Engineer: The target is a bacterial nucleotidyltransferase domain-containing protein, possibly just one domain of it: MIALTLPQREVIRSLCHEYKVMKLELFGSATRADFDPQHSDIDVLVEFVPGTDLGPWMGRFFDLQRRLEAILQCKVDLVVGNGLRNPYFIRAINQDRHVLYAA

The starting binder is a nanobody: QVQLVETGGGLVQAGGSLRLSCAASGNISSIQMMGWFRQAPGKQRELVAAILRRGETFYADSVKGRFTISRDNTKGSVYLQMNSLKPEDTAVYYCAADVRTASGTNEDYWGRGTQVTVSS

Backbone model:
């Protein structure tokens, strides 16, 4: 599993507050022992406070993704969890989840 | 290995200003983020401000508009300009650095702290 330092965790907490994130979770390889910090992407599930405005063209969503990448120094695959309905995806993420932030 | 030394703390009246400095030494090319945390008696250590290697900054809500983090690219130093100080800003202020190791993991390093006291 990826190991985050206290500075990383607290800066992520501040970022989540700014973007009105209700919940931020790791899933996939970042939660497992075989995580390779040099080569692996980090899969992140985000749930926003209901009614949050993500801006024109989802601009705030992509800004959040870019800023998480800067903090974690890895590529981040950011997925919105609000209203997830794809059963294949739901099954995959439920096996390997770890909470980073909850409001 | 990174060593961090804070300076600039002291006693100041409410409404005043202080500038904290943090000098980094050792393997400073590995530093990806530097920041300031503070801890008041009986409270948990909290983020004040952080600056990433590429210059992006983050601030706690309680200090936005009053504090400014900056760095000197040539000296490996980070600074915290604190304006409009309030008694609630009284705390030990710690410099922190987040370092990327050769194995691709991250480790954090901390200074010893500097006391900031704001009298009413």

Where does it sit?

Analyst: On two helical stretches of the target, around Pro7 to His17 and Arg66 to Ile71, and on loops carrying Thr5, Pro37, Gln38 and Gln73. Numbering is sequential along each chain, with no antibody scheme. All structures and binding outcomes here are computed, not measured.

Engineer: The binder's Asp98, in CDR3, packs against the target's Thr5 and hydrogen-bonds to it. Is complex formation favoured or disfavoured by tyrosine in place of Asp98?

Analyst: Strongly disfavoured, by prediction, with no reliable pose. The ring probably cannot reproduce aspartate's short polar contact. The starting design remains our template, the best so far.

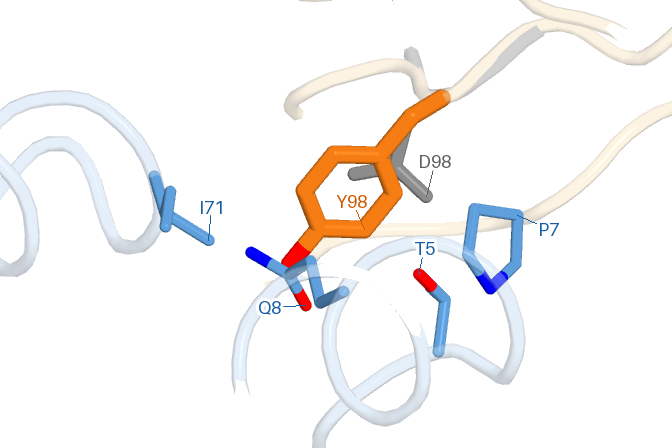
Tyrosine in place of Asp98, overlaid on the template's pose near Thr5, Pro7 and Gln8, with the old side chain gray, the new orange and target residues blue. Throughout, dashed lines are the polar contacts of just the one model drawn; the text counts only contacts that most of the models share.

Engineer: In CDR2, Phe58 rests on the target's Val11, Arg67 and Ile71; in CDR3, Asp108 rests on Thr5 and Pro7. Do glutamine in place of Phe58 and threonine in place of Asp108 together improve or spoil binding?

Analyst: They are predicted to spoil it badly, leaving the pose uncertain. Lost hydrophobic packing is plausible, but this round cannot separate the mutations.

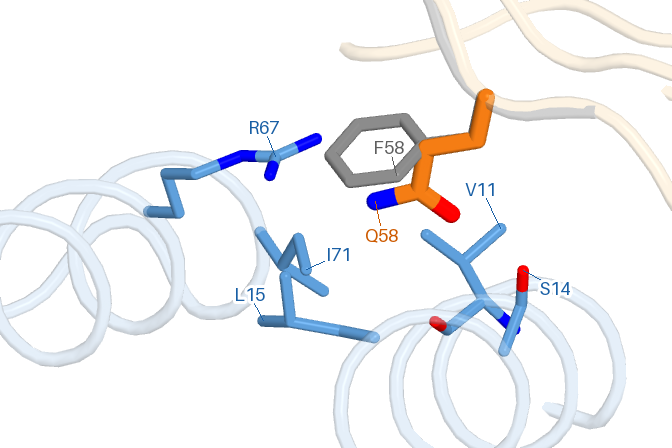
Glutamine in place of Phe58, overlaid near Val11, Arg67 and Ile71.

Engineer: Is asparagine in place of Asp98, the partner of Thr5, likely to be harmful?

Analyst: Yes, likely very harmful, and no dependable pose emerges. Asparagine is nearly the same shape, so the charge or the pair of acceptor oxygens may matter.

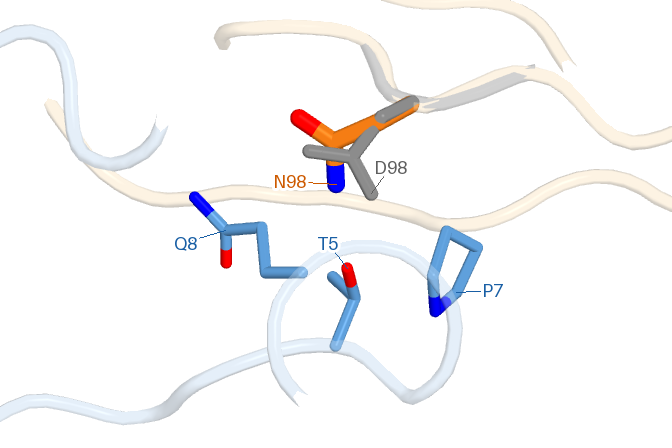
Asparagine in place of Asp98, overlaid near Thr5, Pro7 and Gln8.

Engineer: Arg100 in CDR3 only grazes the target's Pro37, Leu72 and Gln73. Does asparagine in its place improve complementarity?

Analyst: No, predicted binding worsens greatly and the placement becomes unreliable. Such faint contacts don't explain that.

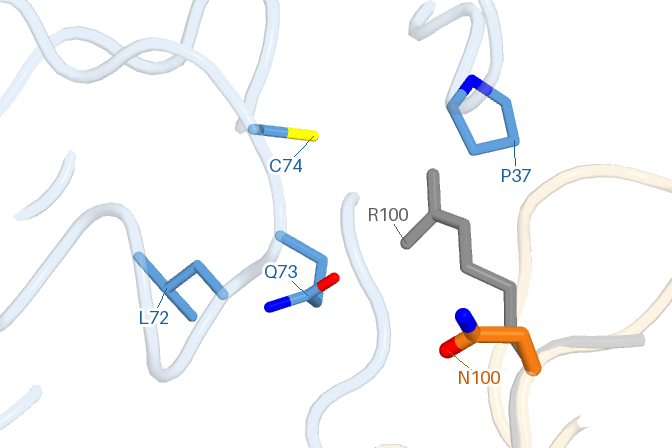
Asparagine in place of Arg100, overlaid near Pro37, Leu72 and Gln73.

Engineer: Glu107, also in CDR3, just brushes the target's Thr5. Comment on whether methionine in its place favours binding.

Analyst: It heavily disfavours modelled binding, with no settled pose. Again the contacts offer little explanation; the acid might support the loop's shape.

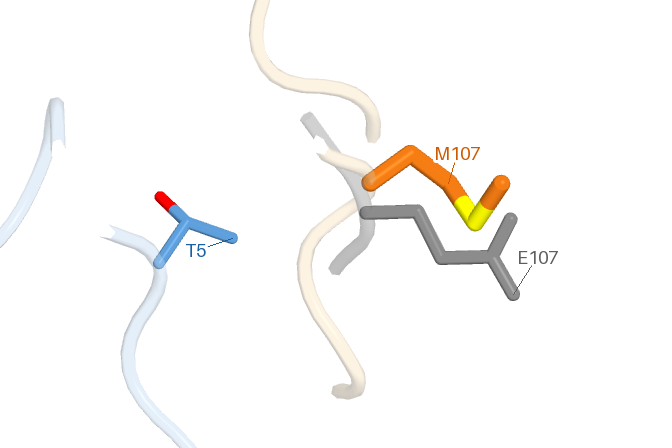
Methionine in place of Glu107, overlaid near Thr5.

Engineer: Glu56 in CDR2 forms salt bridges with the target's Arg66 and Arg67, and Thr105 in CDR3 packs on Pro37. Is the complex favoured by aspartate in place of Glu56 with glutamine in place of Thr105?

Analyst: Favoured, in the prediction, and both mutations enter the template. Asp56 loses the bridges and only skims Arg67 and Ala70, while the longer Gln105 keeps Pro37 and reaches Ala3. The binder's Asp98 also gains packing on Pro7, and its Asn106 a hydrogen bond to Gln73. Broader CDR3 contact may explain the gain, though neither mutation can be credited alone.

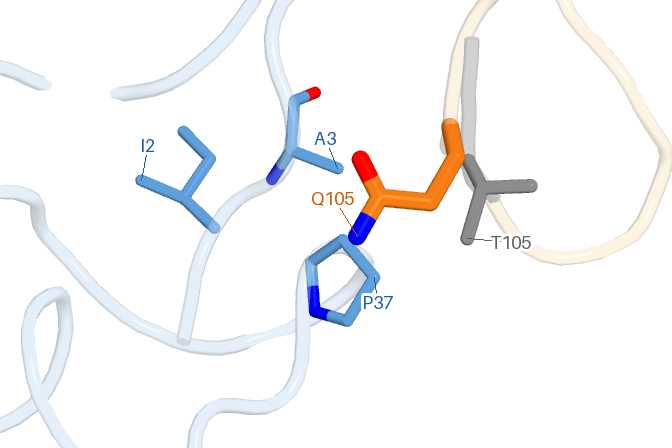
Glutamine in place of Thr105, near Ile2, Ala3 and Pro37.

Engineer: Given that light contact with Arg67 and Ala70, does serine in place of Asp56 tend to improve or spoil binding?

Analyst: It is expected to spoil it severely, and the pose is in doubt. A negative charge near the target's arginines may count even without close contact.

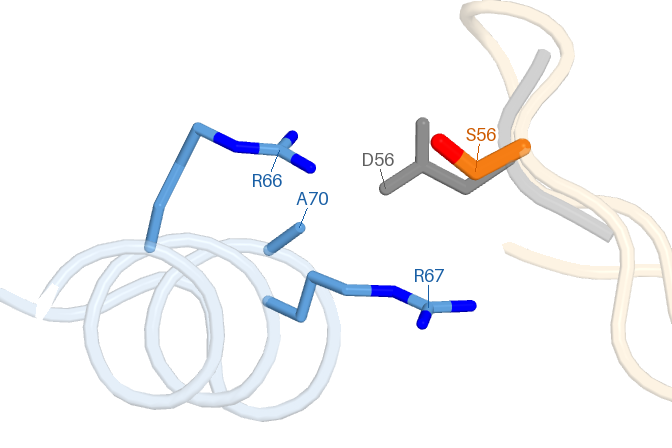
Serine in place of Asp56, overlaid near Arg66, Arg67 and Ala70.

Engineer: The template's Phe58 now covers Leu15 as well as Val11, Arg67 and Ile71. Is serine in its place likely to be harmful?

Analyst: Yes, the predicted harm is large, with no trustworthy pose. Serine is presumably too small and polar to cover this hydrophobic patch between the helices.

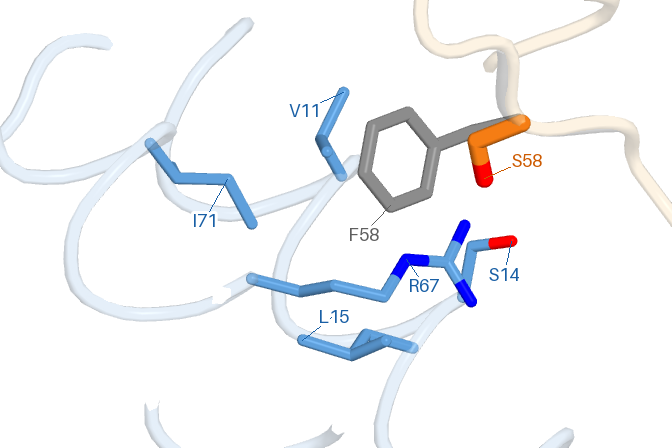
Serine in place of Phe58, overlaid near Val11, Leu15, Arg67 and Ile71.

Engineer: Ala102 in CDR3 hydrogen-bonds through its backbone to the target's Gln38. Does proline in its place, together with serine in place of Phe58 on that patch, improve the fit?

Analyst: No, computed binding is far worse than the template's, and the pose is unresolved. Proline lacks a backbone NH and restricts the loop, but serine alone already does great damage, so proline's effect is unknown.

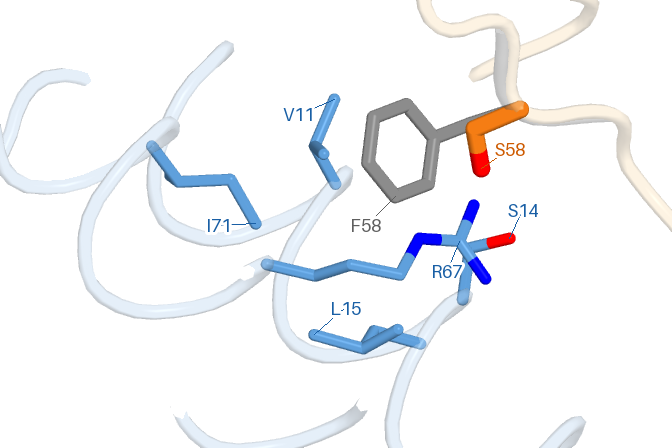
Serine in place of Phe58, from the double mutant, overlaid near Val11, Leu15 and Ile71.

Engineer: Asp98 bonds to Thr5 and packs on Thr5 and Pro7. Comment on leucine in its place.

Analyst: It strongly disfavours predicted binding and yields no firm placement. Leucine branches where aspartate does, but its side chain cannot hydrogen-bond, which may be part of the cost.

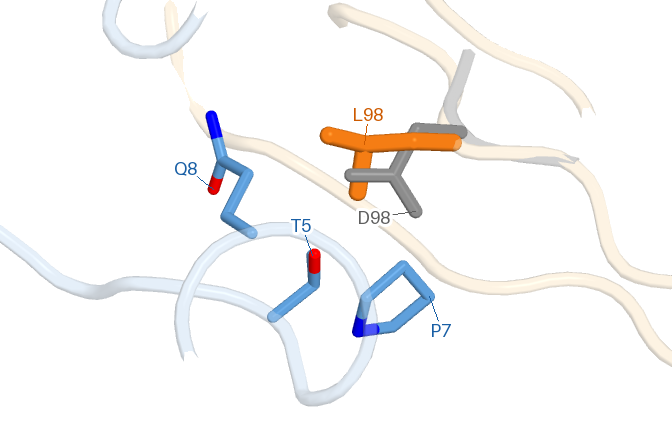
Leucine in place of Asp98, overlaid near Thr5, Pro7 and Gln8.

Engineer: At that same contact with Thr5 and Pro7, is complex formation favoured by lysine in place of Asp98?

Analyst: It is computed to be sharply disfavoured, without a credible pose. Lysine reverses the charge and is much longer; either could upset the contact.

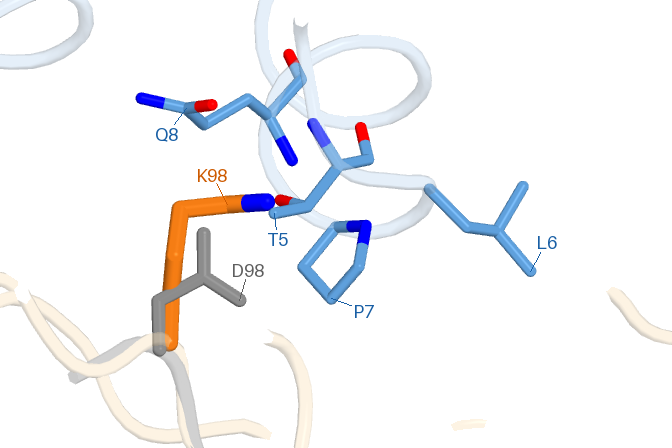
Lysine in place of Asp98, overlaid near Thr5, Leu6, Pro7 and Gln8.

Engineer: Does arginine in place of Phe58, over Val11, Leu15, Arg67 and Ile71, improve or spoil binding?

Analyst: The prediction has it spoiling binding badly, with no clear pose. It would put a positive charge on hydrophobic residues and beside the target's Arg67, so bulk alone seems insufficient.

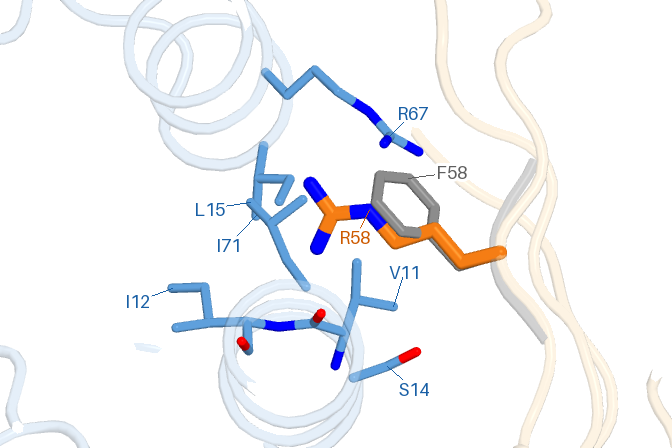
Arginine in place of Phe58, overlaid near Val11, Leu15, Arg67 and Ile71.

Engineer: Take isoleucine in place of Phe58 on that patch, plus glutamate in place of Asp98 against Thr5 and Pro7. Is the pair likely to be harmful?

Analyst: Yes, likely very harmful, and the placement is uncertain. Isoleucine stays hydrophobic and glutamate stays acidic, so shape or reach probably matters at one position or both.

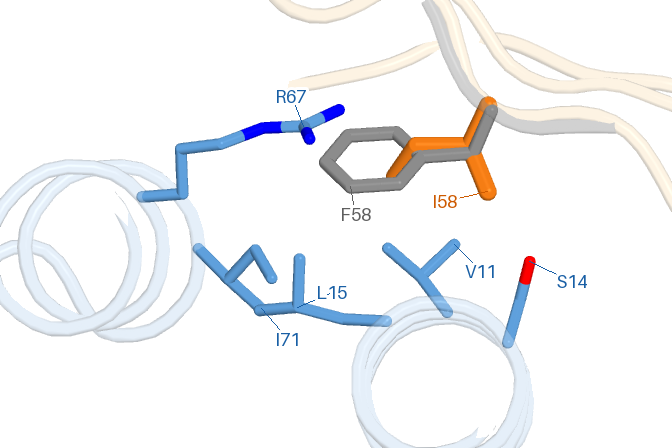
Isoleucine in place of Phe58, overlaid near Val11, Leu15, Arg67 and Ile71.

Engineer: Does phenylalanine in place of Asp98 improve complementarity with Thr5 and Pro7?

Analyst: No, modelled binding falls steeply, with no reliable pose. Aromatic rings can stack on proline, but like tyrosine this one may be too bulky here, and it gives up the hydrogen bond.

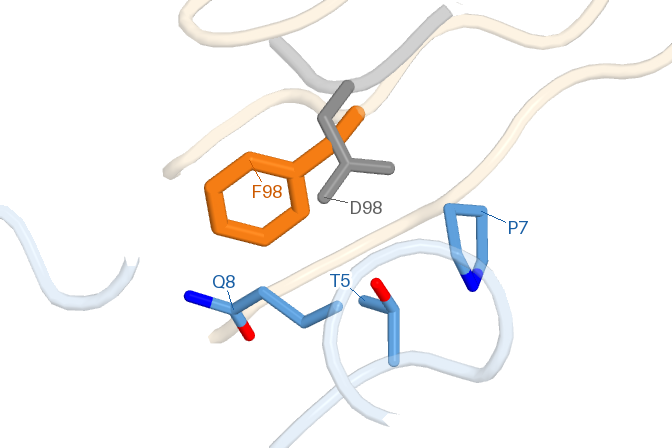
Phenylalanine in place of Asp98, near Thr5, Pro7 and Gln8.

Engineer: Comment on threonine in place of Asp56, which lightly touches Arg67 and Ala70.

Analyst: It greatly disfavours predicted binding and leaves the pose unsettled. As with serine, a neutral hydroxyl seems a poor substitute for an acid beside the target's arginines.

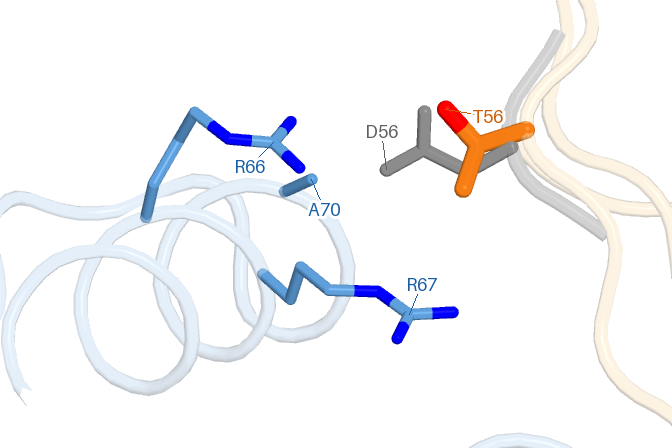
Threonine in place of Asp56, overlaid near Arg66, Arg67 and Ala70.

Engineer: Arg54 in CDR2 makes no consistent contact with the target. Is complex formation favoured by asparagine in its place?

Analyst: Favoured, according to the prediction, and the mutation joins the template. Asn54 only grazes Arg66 and Ala70, so the benefit may come from removing a positive charge near the target's arginines. Consistent with that, the binder's Asp56 now forms a salt bridge with Arg66.

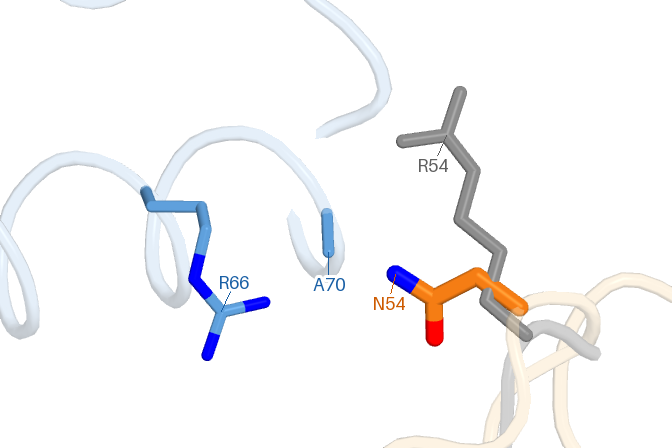
Asparagine in place of Arg54, near Arg66 and Ala70.

Engineer: Thr57 in CDR2 makes a backbone hydrogen bond to the target's Arg67. Does isoleucine in its place improve or spoil binding?

Analyst: It tends to spoil predicted binding, so threonine stays. The backbone bond survives, and the contacts don't explain the decline.

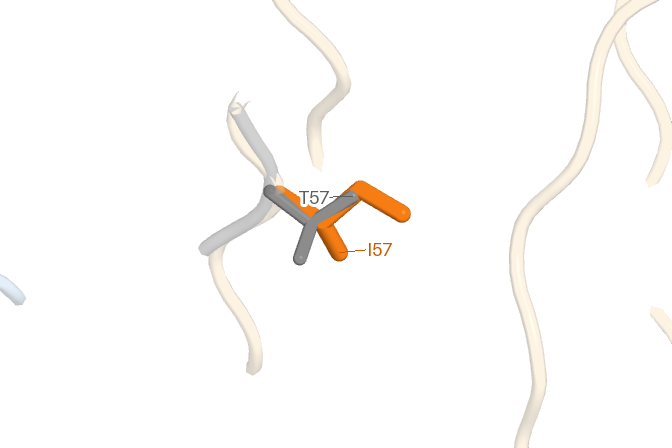
Isoleucine in place of Thr57, with no target residue close enough to draw.

Engineer: Is valine in place of Asp98, with its bond to Thr5 and packing on Pro7, likely to be harmful?

Analyst: Yes, likely harmful, though less so than the other replacements there, which had different templates. Val98 packs on Pro7 and Gln8 but loses Thr5. The binder's Arg100 gains hydrogen bonds to the backbones of Pro37 and Gln73, while its Gln105 loses Pro37 and a bond to the backbone of Ala3. A compact side chain seems to allow a rearranged CDR3 contact that does not fully repay the losses.

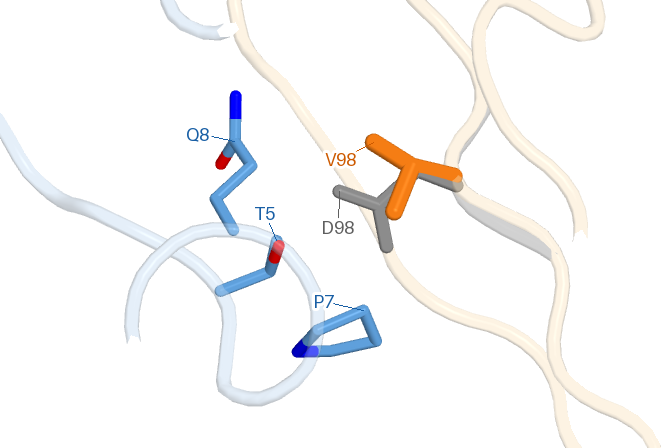
Valine in place of Asp98, near Thr5, Pro7 and Gln8.

Engineer: Which design comes out best overall?

Analyst: The template with asparagine in place of Arg54, aspartate in place of Glu56 and glutamine in place of Thr105. Its predicted binding is far better than the starting design's, with moderate confidence in the interface: QVQLVETGGGLVQAGGSLRLSCAASGNISSIQMMGWFRQAPGKQRELVAAILRNGDTFYADSVKGRFTISRDNTKGSVYLQMNSLKPEDTAVYYCAADVRTASGQNEDYWGRGTQVTVSS

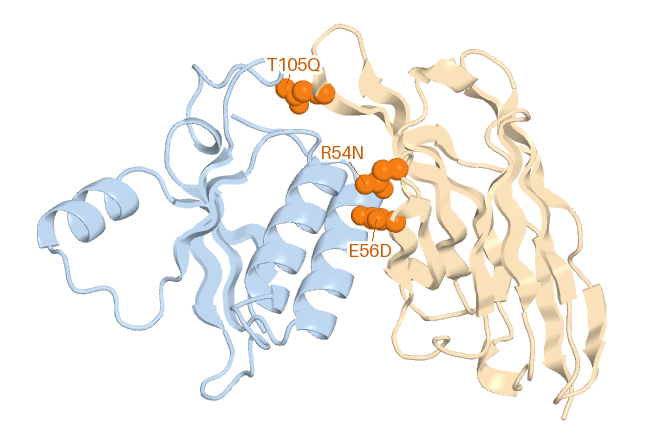
The final complex, target pale blue and binder pale orange, with side chains that differ from the start as orange spheres.

Engineer: What does this target want from a binder?

Analyst: The predictions favour phenylalanine at binder position 58, covering the target's Val11, Leu15, Arg67 and Ile71, and aspartate at 98, hydrogen-bonded to Thr5. Near Arg66 and Arg67, they favour an acid at 56 and neutral asparagine over arginine at 54. Glutamine at 105 reaches Ala3 and Pro37, although its benefit is seen only alongside Asp56. The binder's Met33, Phe37, Leu47 and Trp110 supply hydrophobic packing along the target's Leu6 to Val11, and no round tests them.

The predictions argue against small polar or positive residues at 58, against bulk or loss of the acid at 98, and against neutral hydroxyls at 56. They also favour keeping Thr57, Arg100 and Glu107, whose side chains touch the target little yet prove costly to replace.